Designing an antibody Fv against phosphoheptose isomerase

The target is phosphoheptose isomerase from Planctomycetota: MTNDHLKDQIQHATEVVRSVLHQPKPTLGIDLDGCVDEAPGFFQILSTVWPGDVLVITFRSDRERAIADLEKHRIRFTDVVLVNSFDQKAEVIAERQVSFYIDDQPEMLRNISAKTAVMLFRNEGNFDFEDKKWMFSDRTGKLV

The starting Fv, with heavy and light chains each numbered sequentially, is: VH: QVQLQESGPGLVKPSQTLSLTCSFSGFSISRSSARPGWIRQPSGKGLEWLAYISRDDDKDYNPSLKSRLTISKDTSKNQVSLKITSVTAADTAVYFCARIRKGLFYYWGQGTLVTVSS VL: DIQMTQSTSSLSASVGDRVTITCRASQRIDNKLAWYQQKPGKAVKLLIYYAKNLLSGVPSRFSGSGSGTDYTLTISSLQQEDFATYFCQQLYSDPFTFGQGTKLEIK

In silico complex, binder last:
Amino acid sequence: MTNDHLKDQIQHATEVVRSVLHQPKPTLGIDLDGCVDEAPGFFQILSTVWPGDVLVITFRSDRERAIADLEKHRIRFTDVVLVNSFDQKAEVIAERQVSFYIDDQPEMLRNISAKTAVMLFRNEGNFDFEDKKWMFSDRTGKLV
Amino acid sequence: QVQLQESGPGLVKPSQTLSLTCSFSGFSISRSSARPGWIRQPSGKGLEWLAYISRDDDKDYNPSLKSRLTISKDTSKNQVSLKITSVTAADTAVYFCARIRKGLFYYWGQGTLVTVSS
Amino acid sequence: DIQMTQSTSSLSASVGDRVTITCRASQRIDNKLAWYQQKPGKAVKLLIYYAKNLLSGVPSRFSGSGSGTDYTLTISSLQQEDFATYFCQQLYSDPFTFGQGTKLEIK
Repeated sequence: MTNDHLKDQIQHATEVVRSVLHQPKPTLGIDLDGCVDEAPGFFQILSTVWPGDVLVITFRSDRERAIADLEKHRIRFTDVVLVNSFDQKAEVIAERQVSFYIDDQPEMLRNISAKTAVMLFRNEGNFDFEDKKWMFSDRTGKLV
Repeated sequence: QVQLQESGPGLVKPSQTLSLTCSFSGFSISRSSARPGWIRQPSGKGLEWLAYISRDDDKDYNPSLKSRLTISKDTSKNQVSLKITSVTAADTAVYFCARIRKGLFYYWGQGTLVTVSS
Repeated sequence: DIQMTQSTSSLSASVGDRVTITCRASQRIDNKLAWYQQKPGKAVKLLIYYAKNLLSGVPSRFSGSGSGTDYTLTISSLQQEDFATYFCQQLYSDPFTFGQGTKLEIK
């Protein structure tokens, strides 16, 4: 290993550290029904330790009840955004620059930009544990 | 496989209390966030939800019937029960248990007929 | 309470027909609508959620459409197994309410 190679490695590491230190804190997006209510302990911990904003994006129509359920589970959240379509979820994720998003509906995830890391949360509403098959698909009701 | 089975009296006299039980298999009422509950269908009429109960024992009742309804669960038997007090002929219906998730009734039992008659 | 109205209580059709069933809400429900299939002696099945999304395993001949207060279920080519009663249900607010049903019968 030459001195020039070692200097290049050190400069790269320095640039990575500077990039991390100057980035805005990432925004976490989470779904309520099918996620928080399935694993409230996990989402409570995740929301509490997350370094940036936590957005709850939900199809619920009753904001006050959604907030009450989140508080019952001791979820830390910055905002609760009510939506009424899968396209509106994707629009909110893009507008709010959500870095990481968790949802239990695969149809929802297909329109999310590659700039957002996504996770599908498996539960009894989207997976048939007896037949070992997904119950929802990214192709509008077809089995995956 | 998730299965729901209703059990009820068949015939109840007016003013008495109607008691229904739903037994679940393939699904734990103590561990799942999905809410077991009850819907009924009077003859020639639409479906009417009655009540549901969460694993945390949070109870939701149809406001028009709330004063006469009691929902409860027995987690050791994996059962949910519904009582309707002071029944009349208007309470004659097929009674279904179901699982509610996100406002959706995903799984239903086959229903049990209860007739209120003198 | 939000009232759900299915104006047609019974509809006759033949195998292969295109069938449309309508549902009207007493207020805007923002696509928060589901469709169910009921056959005698069998458990009720959820078909469509959020107005137009098919549950996995539901045949692609079923589709949902509509917005605001007016919604439709369409079966593009009716099959023998599709003769049943169909209900709409709003999931906008408590109490969740159902239409009275539309029975689809063999002509």

All structures and changes in binding described here are computed predictions, not laboratory measurements.

What does heavy R55->N + heavy Y106->N do to the starting design, our baseline? Predicted binding is essentially unchanged, so the baseline stays. Heavy R55 in CDR-H2 hydrogen-bonds to the backbone of target D37, and heavy Y106 in CDR-H3 rests against target G125 and F136. Neither asparagine keeps a steady contact, but a new salt bridge between heavy D56 and target K72 may compensate.

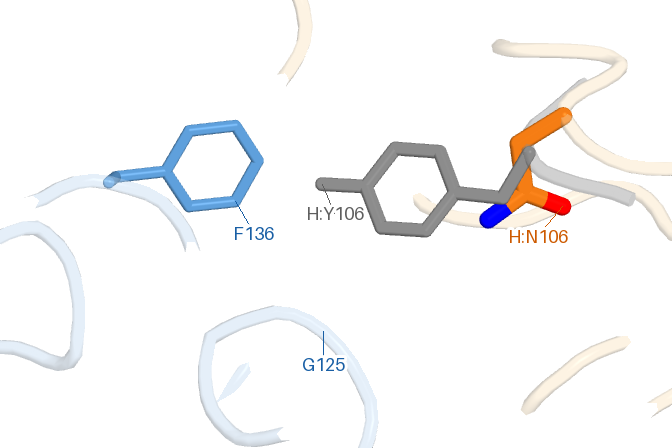
Heavy Y106->N near target G125 and F136, with the old side chain gray, the new one orange and target residues blue. Throughout, dashed lines are the polar contacts of just the one model drawn; a bond that most other predictions lack is treated as absent in the text.

How does light Y92->D + light F96->W, both in CDR-L3, fare? Again predicted binding is about the same, and neither swap is kept. Light Y92 lies against target S61 and bonds to it through its own backbone, whereas aspartate only grazes it. Neither ring at light 96 makes a lasting target contact.

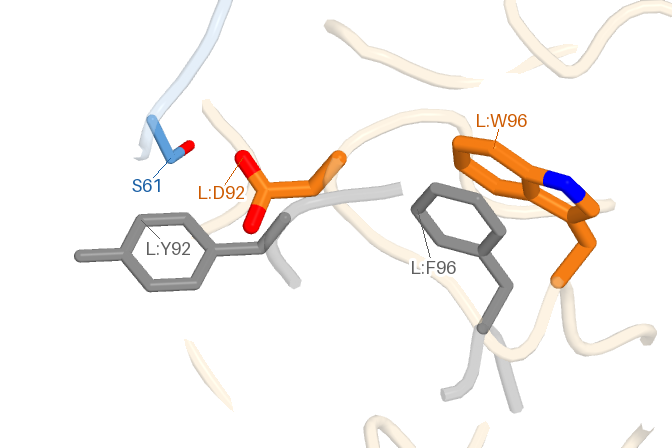
Light Y92->D + light F96->W, with target S61.

What about heavy S33->L + heavy R101->T + light D30->A? Predicted binding is greatly reduced. In the baseline, heavy S33 hydrogen-bonds to target E38, heavy R101 forms a salt bridge with that same glutamate, and light D30 touches target N84. Removing polar partners of target E38 is a plausible cause, but the mutant cannot be placed reliably, so its contacts are unknown.

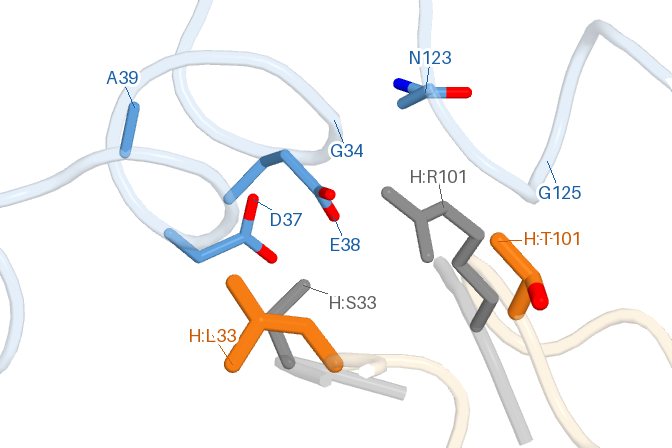
Heavy S33->L + heavy R101->T near target D37, E38 and G125.

What happens with heavy S32->T + heavy D60->E + heavy R101->Y? Predicted binding is improved, and this mutant becomes the baseline. Heavy Y101 in CDR-H3 gives up arginine's salt bridge to target E38, but lies against target G34, G125 and F136 and hydrogen-bonds to target D104 and N123. Glycines leave room for a flat ring to approach the backbone, which may suit tyrosine. Heavy T32 in CDR-H1 adds a hydrogen bond to target E38, while heavy E60 preserves a salt bridge with target R65. Elsewhere, heavy R31 pairs with target E124 and heavy L104 meets target F136. No single swap can take the credit.

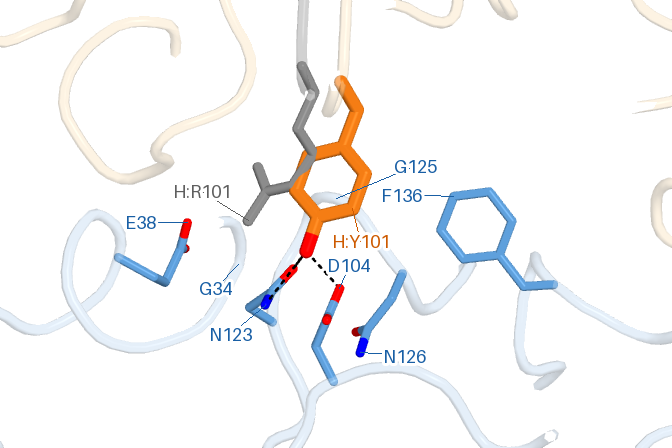
Heavy R101->Y among target G34, D104, N123, G125 and F136.

Where does heavy T32->R + light K32->Y + light N53->L lead? It sharply reduces predicted binding. The swaps replace heavy T32, which bonds to target E38, light K32, which bonds to target N84 and the F59 backbone, and light N53, which touches target F86. Bulkier side chains may not fit, though with no trustworthy placement of the mutant that remains a guess.

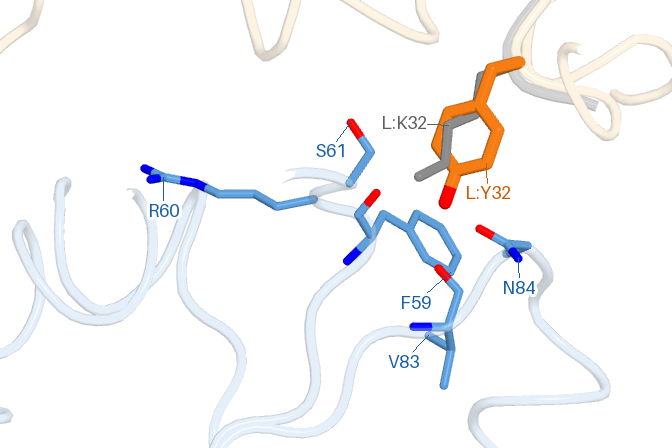
Light K32->Y, overlaid on the baseline pose, near target F59, R60 and N84.

How do the histidines of heavy R55->H + light K32->H + light Y49->H perform? Predicted binding is much reduced, and the binder shifts. Heavy H55 loses arginine's hydrogen bonds to the backbone of target D37 and E38. Light H32 still bonds to the target F59 backbone but not to target N84, and light H49 stays against target F136 without tyrosine's bond to target E107. Histidine may be too short to reach these polar partners.

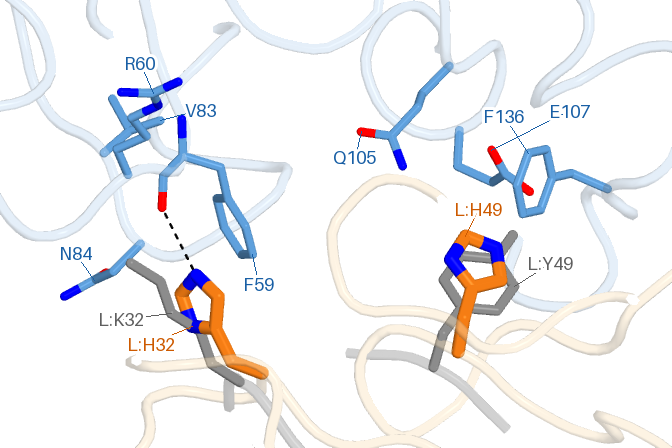
Light K32->H + light Y49->H, with target F59, N84, E107 and F136.

What comes of heavy S30->G + heavy Y106->N? This pair improves predicted binding, and both swaps enter the baseline. Heavy 30 has no steady target contact before or after. Heavy Y106 bonds to the target G125 backbone and touches target M135, whereas asparagine sits against target F136. Heavy R99 takes over the backbone bond and heavy K102 settles against target D104, although light S56 leaves target M135. The smaller residue may let CDR-H3 fit more closely. Since the same swap was part of a neutral mutant earlier, any benefit probably depends on its company.

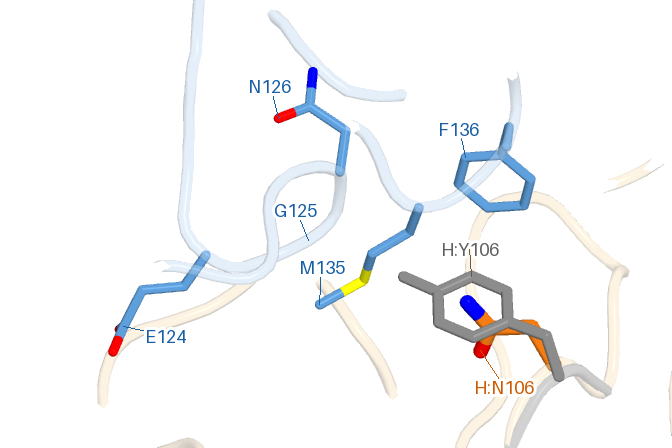
Heavy Y106->N near target G125, M135 and F136.

Does light Y49->F + light Y92->Q make a difference? Yes, predicted binding is reduced. Light Y49, a framework residue, hydrogen-bonds to target E107 and the F136 backbone. Phenylalanine touches both residues but lacks the hydroxyl for those bonds. Light Q92 keeps its backbone bond to target S61 without the ring's close contact. Either loss could matter.

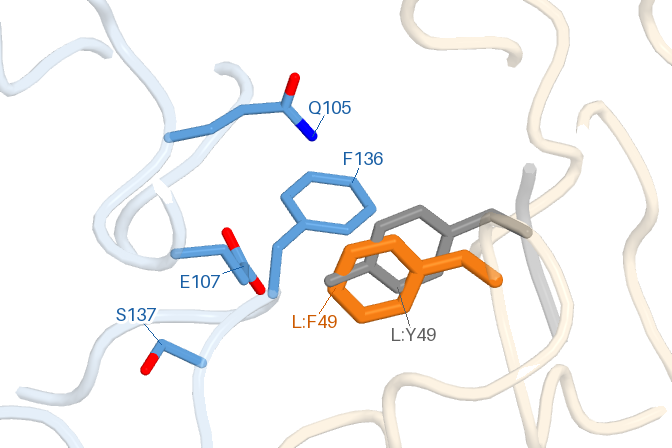
Light Y49->F beside target Q105, E107 and F136.

What is the effect of heavy Y101->V + heavy L104->W in CDR-H3? The result is a large reduction in predicted binding. Heavy W104 touches target F136 just as leucine does. Heavy V101, however, only brushes target G125, giving up tyrosine's broad contact and its bond to target D104. Heavy R31, T32 and R99 also lose polar contacts, suggesting that the tyrosine helps position the surrounding loops.

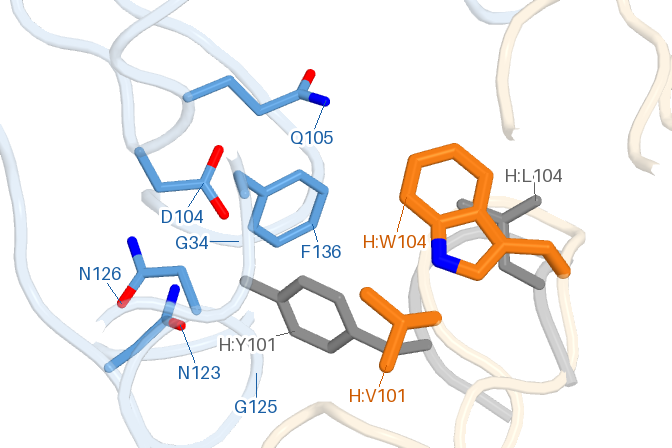
Heavy Y101->V + heavy L104->W among target G34, D104, G125 and F136.

And light Y49->F + light S56->G + light D94->L? Predicted binding is strongly reduced. Light F49 again lacks tyrosine's hydrogen bonds, light G56 loses a backbone bond to target F136, and light L94 cannot keep aspartate's salt bridge with target R65. The binder moves, and new salt bridges from heavy R35 to target D33 and heavy R55 to target E38 apparently fail to compensate.

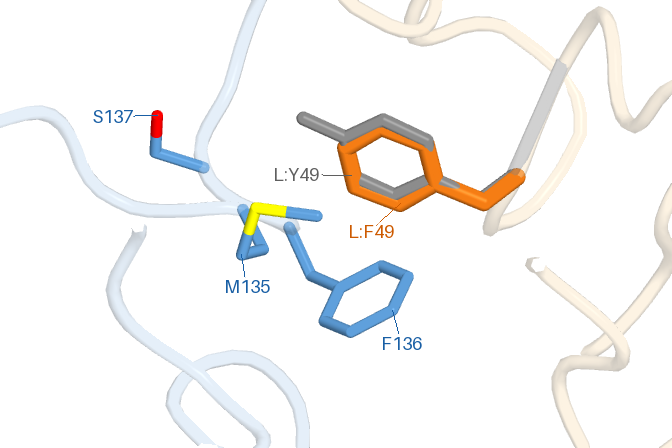
Light Y49->F, with the baseline overlaid on the mutant's pose, near target M135, F136 and S137.

How does heavy D58->Q + heavy Y101->I compare with the baseline? Its predicted binding is far lower. Neutral heavy Q58 in CDR-H2 loses the salt bridge with target K72. Heavy I101 still touches target G125 and F136, but no longer target G34 or N126, and it cannot hydrogen-bond to target D104. The binder shifts, and heavy R99 lets go of target G125. Hydrophobic bulk alone seems a poor substitute for tyrosine.

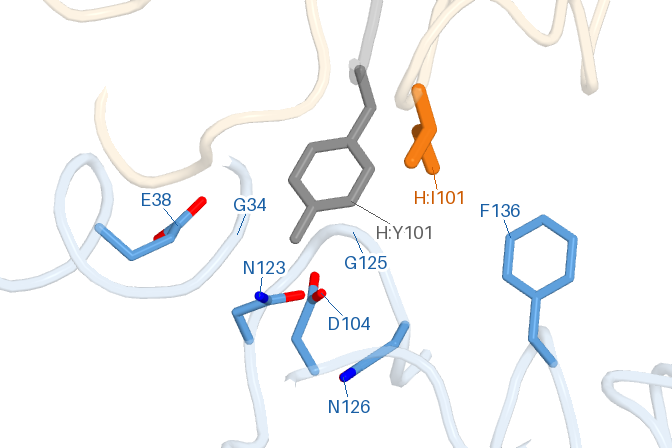
Heavy Y101->I, with target G34, D104, G125 and F136.

What follows from heavy T32->S + light K32->F + light S93->D? Predicted binding is greatly reduced. Heavy S32 stays against target E124 but loses threonine's bond to target E38. Light F32 trades lysine's hydrogen bonds for ring contact with target F59 and N84, and light 93 only skims target S61 either way. Heavy R55, R99 and Y101 also lose contacts, so the damage is hard to assign to one swap.

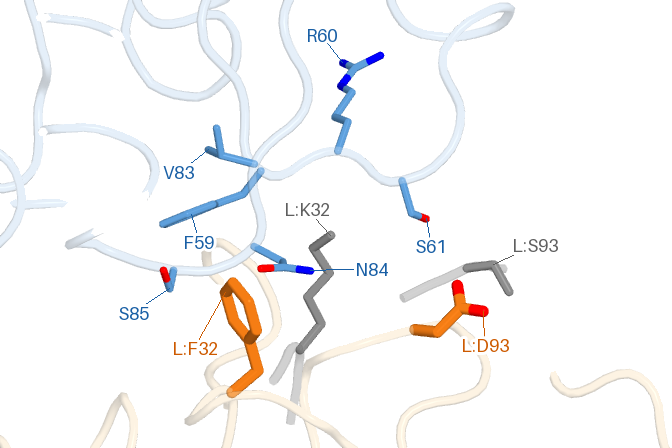
Light K32->F + light S93->D near target F59, S61 and N84.

What does heavy Y101->L + heavy Y107->N + light L55->I bring? It brings a steep reduction in predicted binding. Of tyrosine's partners, heavy L101 retains only target G125. Heavy N107 loses contact with target M135, and light I55 with target F136. Together the swaps strip cover from this hydrophobic patch, which probably contributes to the loss.

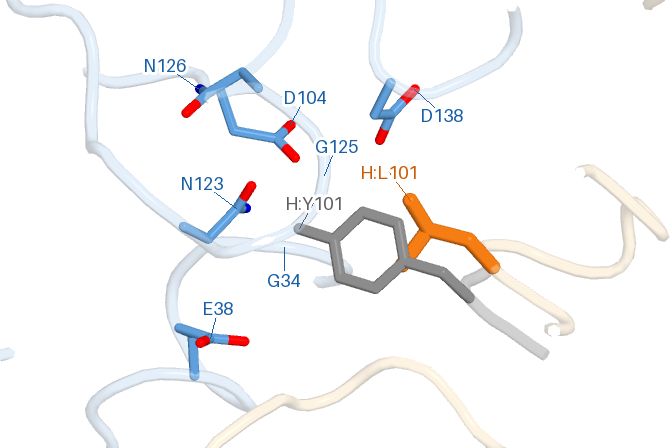
Heavy Y101->L among target G34, D104, G125 and N126.

What if heavy T32->S + heavy Y101->R restores the starting residues at these positions? Predicted binding is reduced by a wide margin. Heavy R101 forms salt bridges with target E38 and D104 but lacks the ring's contact with target G34, N126 and F136, and heavy S32 loses the bond to target E38. Even among acidic residues, a close fit appears to matter more than an opposite charge.

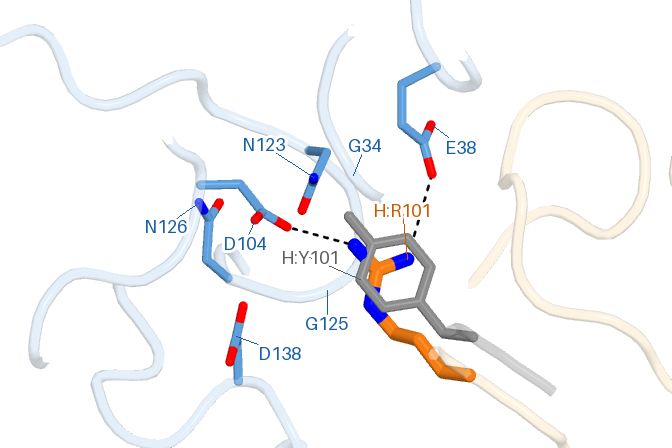
Heavy Y101->R near target E38, D104, N123 and G125.

How does heavy S33->F + light Y49->N turn out? Predicted binding is sharply reduced, and the binder changes position. Heavy F33 remains against target D37 and E38 and keeps its backbone bond, but loses serine's side-chain bond to target E38. Light N49 holds neither target E107 nor F136. Each swap removes a hydroxyl from beside a glutamate, a possible reason for the drop.

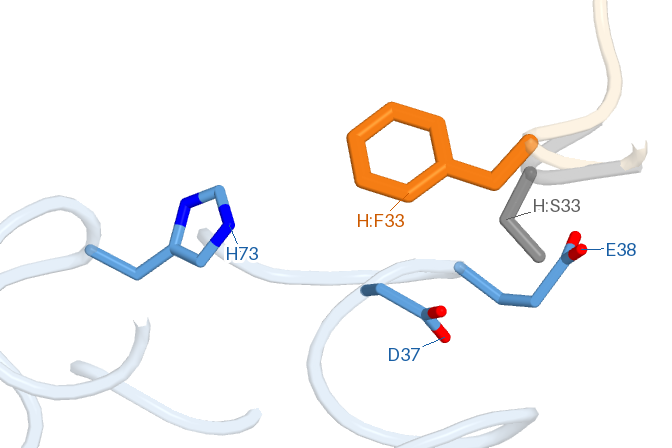
Heavy S33->F beside target D37, E38 and H73.

What happens with heavy S54->D + light K32->F? Predicted binding is improved, making this mutant the baseline. Heavy 54 in CDR-H2 has no steady target contact in either form. Light F32 in CDR-L1 gives up lysine's hydrogen bonds and lies across target F59, R60 and N84. Light Y49 gains a bond to target Q105, while heavy K102 loses contacts, including its salt bridge with target D31. The ring may suit this surface, but it also appeared in a much poorer mutant, and the contacts do not fully explain the gain.

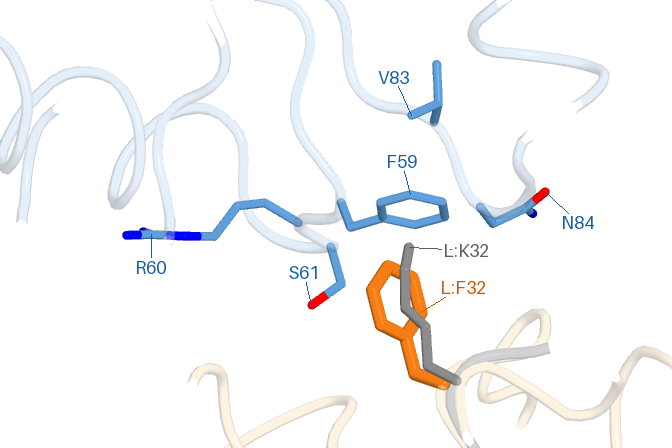
Light K32->F, with target F59, R60 and N84.

What about light L91->F + light F96->Y in CDR-L3? Predicted binding is greatly reduced, although neither position steadily touches the target before or after. Light F32 loses target R60, light Y49 loses target Q105 and heavy R99 loses target M135, while salt bridges form elsewhere. The larger side chains may disturb how the loops sit together, but direct contacts offer no explanation.

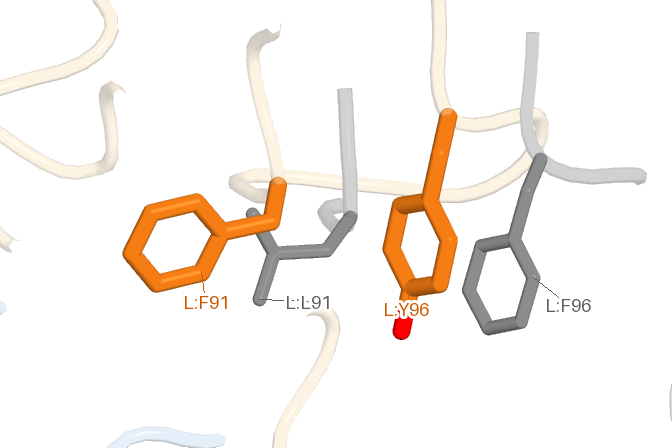
Light L91->F + light F96->Y, with no target residue close enough to draw.

The best design is therefore the baseline carrying heavy S30->G + S32->T + S54->D + D60->E + R101->Y + Y106->N and light K32->F. Its predicted binding is greatly improved over the start, and its interface is modelled with confidence.

Its sequence is: VH: QVQLQESGPGLVKPSQTLSLTCSFSGFSIGRTSARPGWIRQPSGKGLEWLAYIDRDDDKEYNPSLKSRLTISKDTSKNQVSLKITSVTAADTAVYFCARIYKGLFNYWGQGTLVTVSS VL: DIQMTQSTSSLSASVGDRVTITCRASQRIDNFLAWYQQKPGKAVKLLIYYAKNLLSGVPSRFSGSGSGTDYTLTISSLQQEDFATYFCQQLYSDPFTFGQGTKLEIK

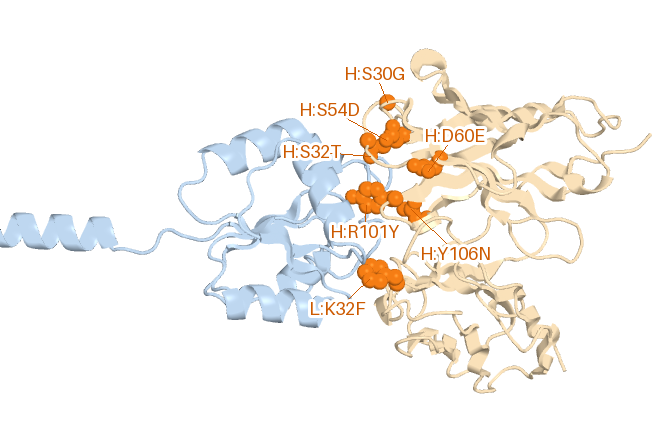
The final complex, with the target pale blue, the binder pale orange and side chains that differ from the start as orange spheres.

Against this target, the predictions favor aromatic rings that combine broad contact with a hydrogen bond to an acidic residue. Tyrosine at heavy 101 covers target G34, G125, N126 and F136 while bonding to target D104. Tyrosine at light 49 meets target F86 and F136 while bonding to target Q105 and E107. Every mutant replacing either tyrosine has reduced predicted binding, though always alongside other swaps.

Around them, the predictions favor small hydroxyl side chains at heavy 32 and 33 for target E38, and hydrophobic cover for target M135 and F136 from heavy L104, heavy Y107 and light L55. Long arginines at heavy 55 and 99 reach the target backbone. Heavy R31, K102 and D58 supply opposite charges for target E124, D104 and K72, respectively. Asparagine at heavy 106 and phenylalanine at light 32 are favored only in some combinations.

The predictions argue against aliphatic residues or arginine at heavy 101, bulky replacements at heavy 32 and 33, losing the hydroxyl at light 49, and enlarging light 91 and 96 together. They also give little reason to trade close ring contacts and their hydrogen bonds for extra salt bridges.